Designing a minibinder for a DUF503 protein

The target is a DUF503 domain-containing protein from an Acidobacteriota bacterium. The site is a largely hydrophobic face of beta strands, bordered by loops and a helix.

Target sequence: MIVAVALFEIHIPYAQSLKDKRMVVRSLRDRLRSRFDVAANEVALQDFHQRARLAVSFIVDGGASADGMLEKLRSFVESNTDATVVGWMSEKLDFDENAGL

Starting binder, 78 residues: SKEEKKKFAELLKELLEKIDDEEDTKEAVKEAEKKYKEYMKDDEKMKKVIKKAKKEPNKDRRLLYLAAVLALAQKAAE

Predicted complex (target, then binder):
């Protein structure tokens, strides 16, 4: 079992208010959730109207599947918003299910 | 119980949303551990991730580990 997480930041230069930011962030979050069956949540930066951070997390059976999904998620975010991705980091946590537990 | 697992997942989600400018992801990790002990005390996978978060010097990576605990908590609540 692999727990995979990504933390990324977007810059929304055209946002003029927190309302504008929330529309962009909620749209992206909901599309991530529906298209990829992942958890997606805004984290930190709540008071900034031109910046947002999102965390995406999911569980898969193997490292190759985790890497493939992370690549798809990054490509989707980069292609499906007018916002600019300004930072991306990810982590895979491997829990050995084959250890005879 | 399943109700306790759901409550823990909701508390973690709220905790992640309340972290402001990363200034105390260490405090968020402490709070996550406290809630884990109250609601989830026999989950070895969550315990390992919380330990990683406590040892992590980088604040952004502490957030990644907290997001991983949330993923595990949501799965446990299913």
């Amino acid at each position: 079992m692999i727990v995979a997480v990504a933390l990324f930041e977007i810059h929304i230069p055209y946002a003029q208010s927190l309302k504008d930011k929330r529309m962009v962030v909620r749209s992206l979050r909901d599309r991530l959730r529906s298209r990829f069956d992942v958890a997606a949540n805004e984290v930190a930066l709540q008071d900034f109207h031109q910046r947002a951070r999102l965390a995406v997390s999911f569980i898969v059976d193997g490292g190759a599947s985790a890497d493939g999904m992370l690549e798809k998620l990054r490509s989707f975010v980069e292609s499906n918003t007018d916002a600019t991705v300004v930072g991306w980091m990810s982590e895979k946590l491997d829990f050995d299910e084959n250890a005879g537990l | 119980s399943k109700e306790e697992k759901k409550k823990f997942a909701e508390l973690l989600k709220e905790l992640l949303e309340k972290i402001d400018d990363e200034e105390d992801t260490k405090e968020a990790v402490k709070e996550a551990e406290k809630k884990y002990k109250e609601y989830m005390k026999d989950d070895e996978k969550m315990k390992k991730v919380i330990k990683k978060a406590k040892k992590e010097p980088n604040k952004d990576r502490r957030l990644l580990y907290l997001a991983a605990v949330l993923a595990l908590a949501q799965k446990a609540a299913e």

Every structure and outcome here comes from computation, not experiment. Mutations are always in the binder, and each mutant is built on and compared with the incumbent, the best design so far.

1. What is the verdict on p.Arg61Phe + p.Leu64Ala, in helix 4? Arg61 forms a salt bridge with target Glu91, and Leu64 nestles among target Val5, Ala6, Leu7, Met89 and Ser90. The prediction is strongly detrimental. Phe61 loses the bridge and Ala64 reaches only Val5; either loss could be responsible.

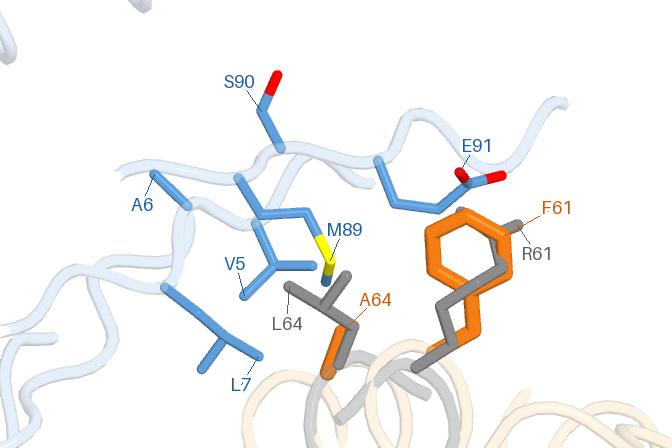
The site of p.Arg61Phe + p.Leu64Ala with target Val5, Leu7, Met89 and Glu91, showing old side chains in gray, new in orange and the target in blue. These views use one predicted model apiece and draw its polar contacts as dashes; the text goes by what most predictions agree on, which may be fewer bonds.

2. Would p.Ala67Pro + p.Gln74Ile be a step backward? In helix 4, Ala67 rests on target Val5 and Gln74 grazes target Ala39. No, the model suggests standing still, so the incumbent stays. Pro67 adds contact with target Ala55 and a backbone hydrogen bond to Ser57, while Ile74 remains peripheral. The added contacts bring no evident benefit.

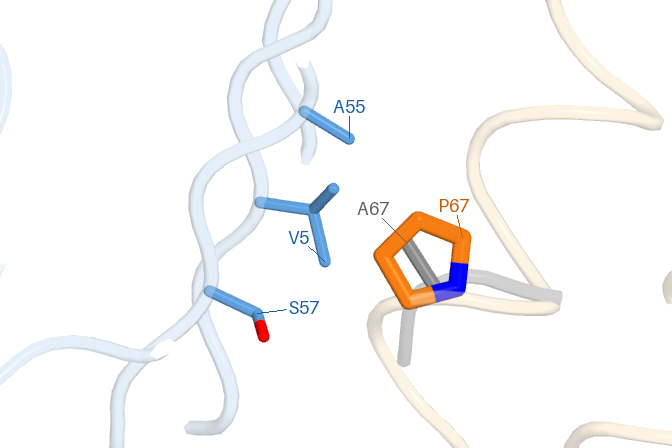
Mutation p.Ala67Pro with target Val5, Ala55 and Ser57.

3. Could you tell me whether p.Asp20Met + p.Ala68Gln loses or gains affinity? Loop residue Asp20 lies near the like-charged target Asp47, and Ala68 in helix 4 skims target Val3, Val5 and Leu93. It loses much of its predicted affinity, and no reliable pose emerges. A larger, polar glutamine may fit that hydrophobic patch poorly, though Met20 could share the blame.

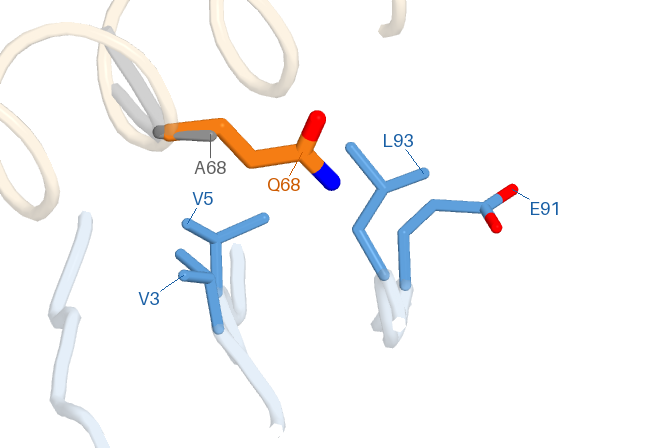
Mutation p.Ala68Gln with target Val3, Val5, Glu91 and Leu93.

4. Would p.Gln74Arg strengthen the grip? Gln74 only brushes target Ala39. Yes, predicted binding strengthens, and this mutant becomes the incumbent. Arg74 lies against Ala39, and hydrogen bonds appear from binder Tyr65 to target Glu91 and from the Ala67 backbone to target Ser57. A long, positive side chain plausibly suits this loop, which carries the target's acidic Asp37.

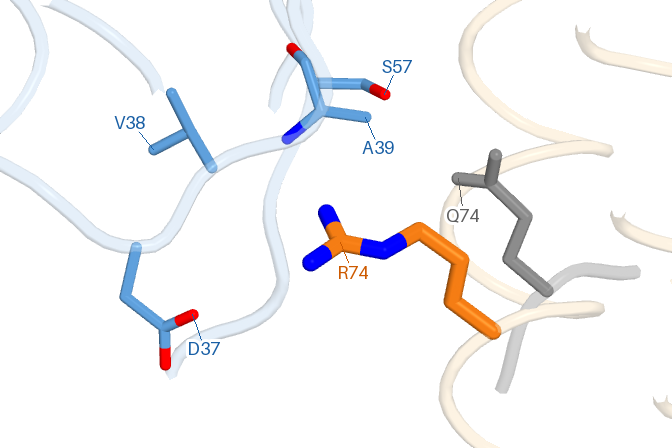
Mutation p.Gln74Arg with target Asp37, Val38, Ala39 and Ser57.

5. How does p.Glu17His + p.Leu64Trp fare? Glu17, in helix 1, pairs with target Arg33 and hydrogen-bonds to target Asn41, while Leu64 sits among target Val5, Ala6, Leu7 and Met89. The computed result is severely detrimental, with no trustworthy pose. Histidine gives up the negative charge and tryptophan may overfill the space, but their effects cannot be separated.

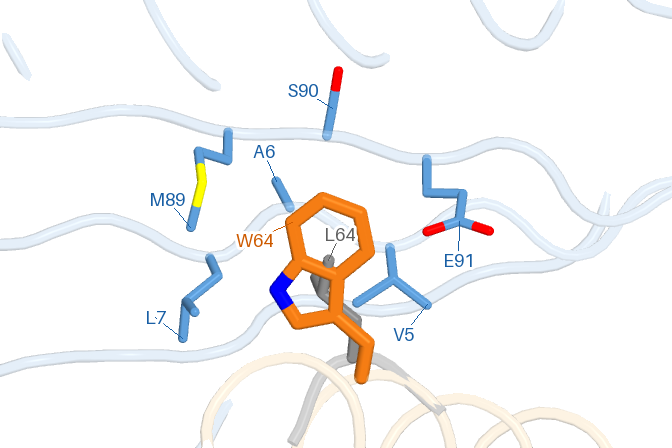
Mutation p.Leu64Trp with target Val5, Leu7, Met89 and Glu91.

6. Is p.Leu16Tyr a setback? Leu16, in helix 1, leans on target Val43. Yes, modelled binding worsens. Tyr16 touches target Asn41 and Ala55 as well as Val43, but binder Ala71 loses contact with target Phe58. The bulky ring may nudge helix 4 out of place.

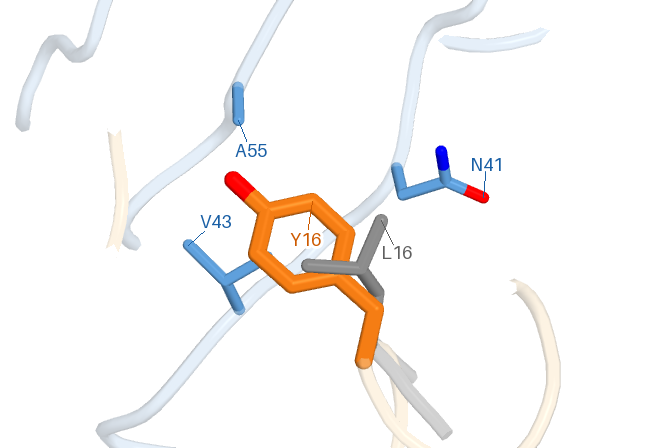
Mutation p.Leu16Tyr with target Asn41, Val43 and Ala55.

7. I'd be grateful to know: does p.Tyr65Ala + p.Ala71Val lose or gain affinity? In helix 4, Tyr65 hydrogen-bonds to target Glu91 and covers target Leu93, while Ala71 meets target Ser57, Phe58 and Ile59. Predicted affinity falls sharply, and the binder cannot be placed with confidence. Removing the ring may leave a gap, and valine may crowd the strand.

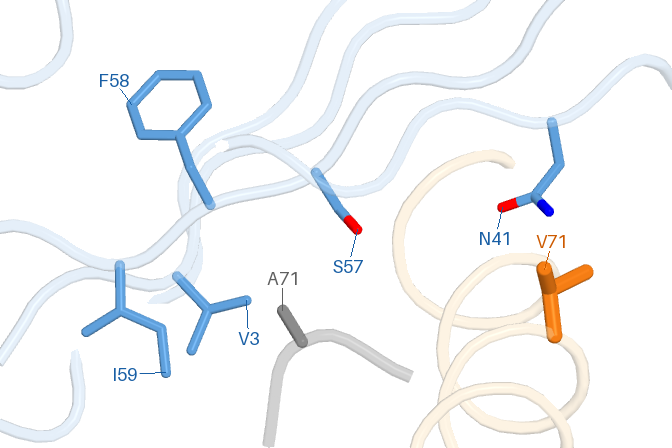
Mutation p.Ala71Val, laid onto the earlier design's pose, with target Ser57, Phe58 and Ile59.

8. Would p.Lys13Ser + p.Lys52Leu tighten the hold? Lys13, in helix 1, sits near the equally positive target Arg33; Lys52, in helix 3, has no lasting target contact. Yes, the modelled hold tightens, and both mutations enter the incumbent. Ser13 hydrogen-bonds to target Asn41, binder Glu17 bonds to the target's Glu42 backbone, and Leu52 stays off the interface. Replacing repulsion with hydrogen bonding is a plausible reason, although Ser13 is not tested alone.

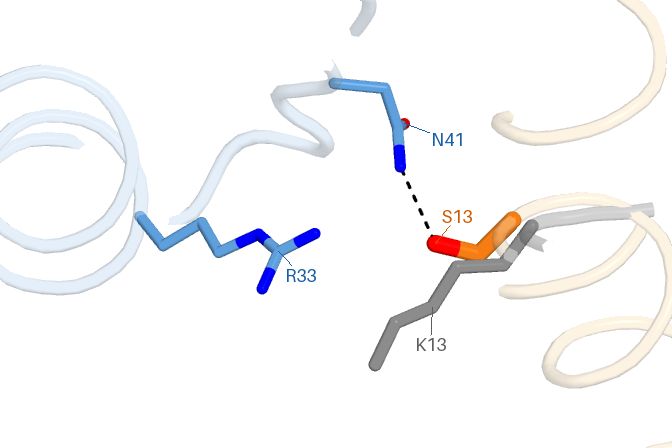
Mutation p.Lys13Ser with target Arg33 and Asn41.

9. What is the verdict on p.Ala71Val by itself? Ala71 now lies against target Ser57 and Phe58. It is predicted to be detrimental. Val71 also reaches target Ile59, yet its branched side chain probably needs more room than this close approach allows. That may account for part of the loss in mutant 7.

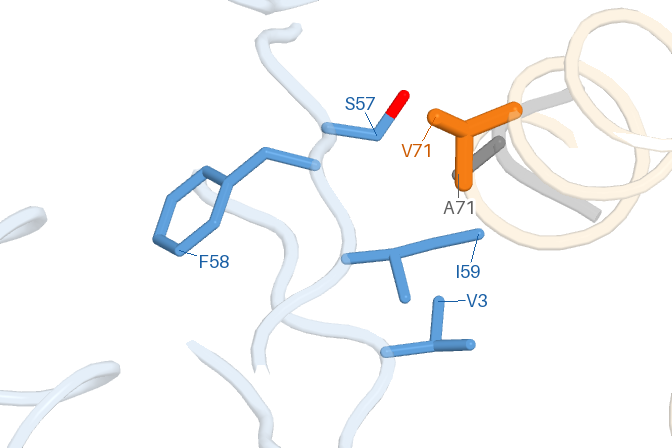
Mutation p.Ala71Val with target Val3, Ser57, Phe58 and Ile59.

10. Would p.Glu17Asn + p.Leu72Asn set the binder back? Glu17 forms salt bridges with target Arg29 and Arg33 amid several hydrogen bonds, and Leu72 in helix 4 contacts target Val3. Yes, computed binding is far worse. Asn17 keeps bonds to target Asn41 and Gln46 but loses the bridges, and Asn72 leaves Val3. Lost charge pairing and lost hydrophobic contact may both contribute.

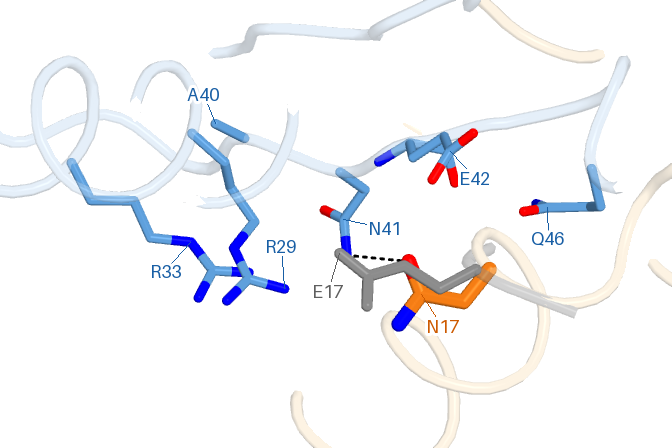
Mutation p.Glu17Asn with target Arg29, Arg33, Asn41 and Gln46.

11. Can you say whether p.Leu63Ile + p.Leu64Met loses or gains affinity? In helix 4, Leu63 touches target Leu7 and Val43, and Leu64 touches target Val5, Ala6, Leu7, Met89 and Glu91. It gains predicted affinity and becomes the incumbent. Ile63 keeps Val43, Met64 trades Ala6 for Ser90, and binder Ala67 regains contact with Val5. Flexible methionine may follow the sheet more closely, but the credit belongs to the pair.

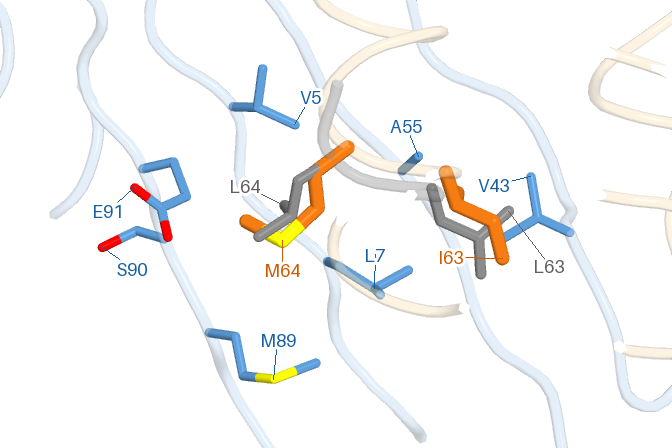
Mutations p.Leu63Ile + p.Leu64Met with target Val5, Leu7, Val43 and Met89.

12. Does p.Leu16Arg + p.Ile19Leu firm up the grip? Leu16 rests on target Asn41 and Val43, and the backbone of loop residue Ile19 hydrogen-bonds to target Ala44 and Gln46. No, the predicted grip is much weaker. Arg16 hardly meets the target, Leu19 contacts Val43 without those backbone bonds, and binder Glu17 loses its salt bridges. A charge at a hydrophobic position may dislodge this stretch, though Leu19 could also matter.

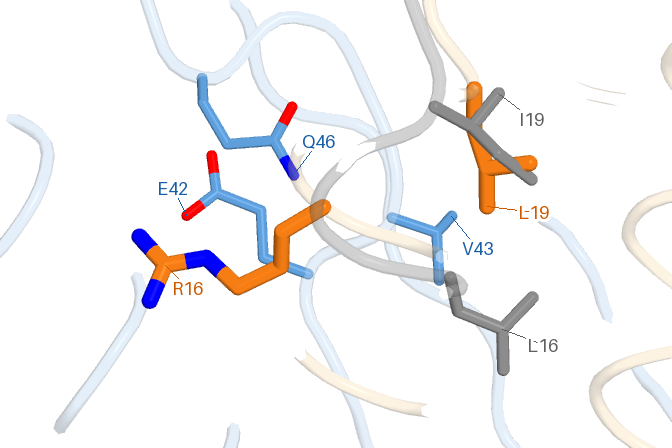
Mutations p.Leu16Arg + p.Ile19Leu, the old binder laid onto the new pose, with target Glu42, Val43 and Gln46.

13. How is p.Asp20Thr judged? Asp20 lies against target Gln46 and hydrogen-bonds to its backbone, close to the negative target Asp47. It is neutral in the model, so the incumbent stands. Thr20 only skims target Ala44 and Gln46. Relief from repulsion may offset the lost bond.

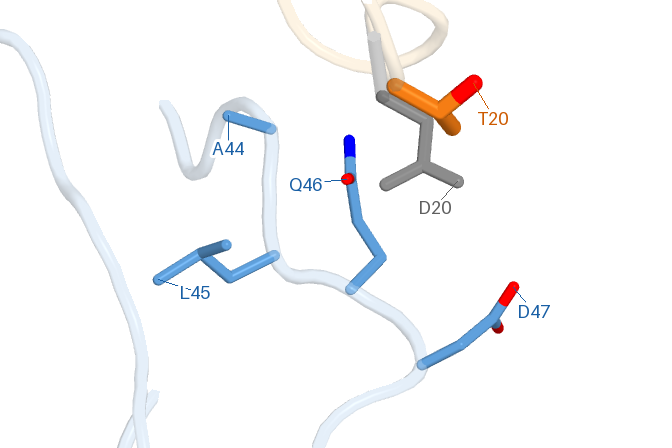
Mutation p.Asp20Thr with target Ala44, Leu45, Gln46 and Asp47.

14. Would p.Ile63Tyr be a step backward? Ile63 sits against target Val43. Yes, binding is expected to worsen. Tyr63 still touches Val43, but the backbone bond from binder Ile19 to target Gln46 disappears. As at position 16, a ring beside Val43 seems too bulky.

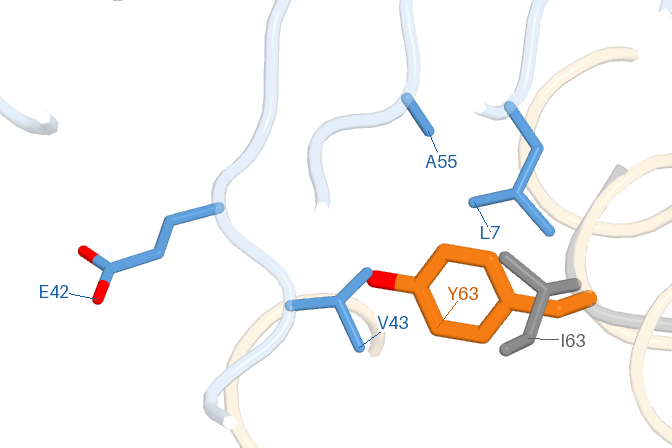
Mutation p.Ile63Tyr with target Leu7, Glu42, Val43 and Ala55.

15. I'd be thankful to learn whether p.Asp20Thr + p.Met46Ile loses or gains affinity. Asp20 bonds to the target's Gln46 backbone, while binder Met46, in helix 3, makes no consistent target contact. Neither gain nor loss is predicted, and the incumbent remains. Thr20 again touches only lightly, and Ile46 stays off the interface, which probably explains its lack of effect.

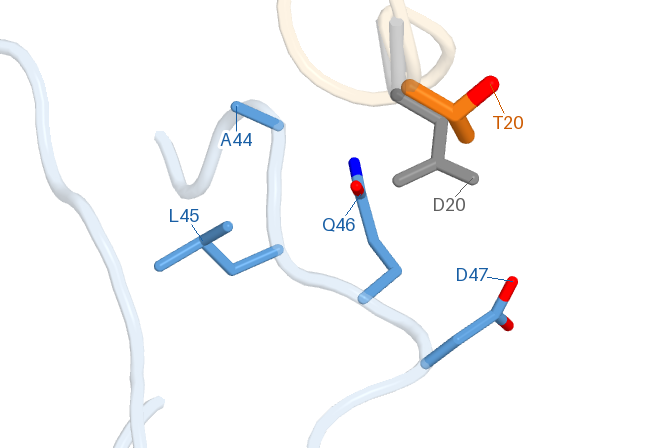
Mutation p.Asp20Thr with target Ala44, Gln46 and Asp47.

16. Would p.Asp20Thr + p.Arg61Lys strengthen the grip? Asp20 engages target Gln46, and Arg61 pairs with target Glu91. No, modelled binding stays roughly where it was, and neither mutation is kept. Thr20 behaves as before and Lys61 preserves the salt bridge, suggesting that either positive side chain serves.

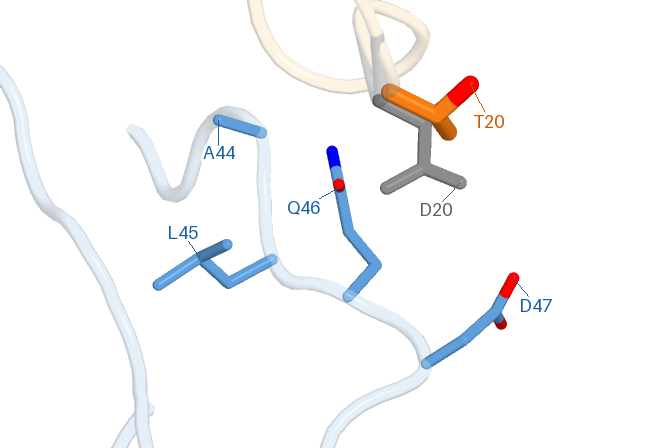
Mutation p.Asp20Thr beside target Ala44, Leu45, Gln46 and Asp47.

The best design is mutant 11, carrying p.Lys13Ser + p.Lys52Leu + p.Leu63Ile + p.Leu64Met + p.Gln74Arg. It is predicted to bind far better than the starting binder, with a confidently modelled interface.

Final sequence: SKEEKKKFAELLSELLEKIDDEEDTKEAVKEAEKKYKEYMKDDEKMKKVIKLAKKEPNKDRRIMYLAAVLALARKAAE

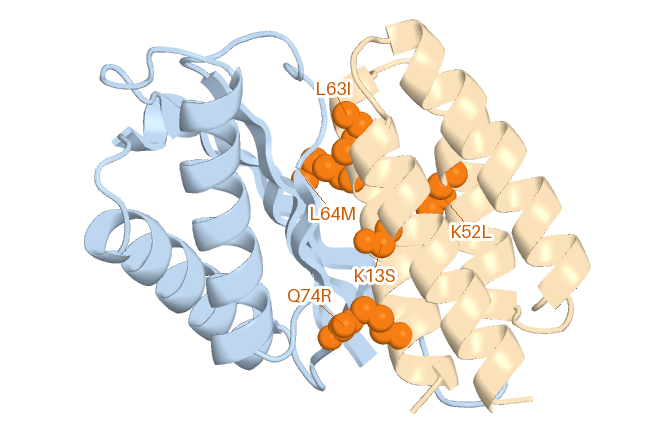
The whole final complex, with the target pale blue, the binder pale orange and side chains that differ from the start as orange spheres.

What does this target want from a binder? The predictions favor medium-sized hydrophobic side chains against its sheet: leucine at binder position 16 and isoleucine at 63 beside target Val43, and methionine at 64 over target Val5, Leu7 and Met89. They favor a small alanine at 71 and, on evidence from paired mutations, keeping Tyr65, Ala68 and Leu72.

Around that core, they favor complementary polar groups: binder Ser13 at target Asn41, Glu17 at target Arg29 and Arg33, and a positive charge at 61 for target Glu91. Arg74 also belongs here, pairing with target Asp37 and bonding to the Val38 backbone in the final model. The backbone bonds of binder Ile19 appear worth preserving, while position 20 accepts aspartate or threonine.

The predictions discourage tyrosine at 16 or 63 and valine at 71. Less certainly, they discourage arginine at 16, alanine or tryptophan at 64, and loss of the charge at 17. Touching more target residues does not by itself improve predicted binding.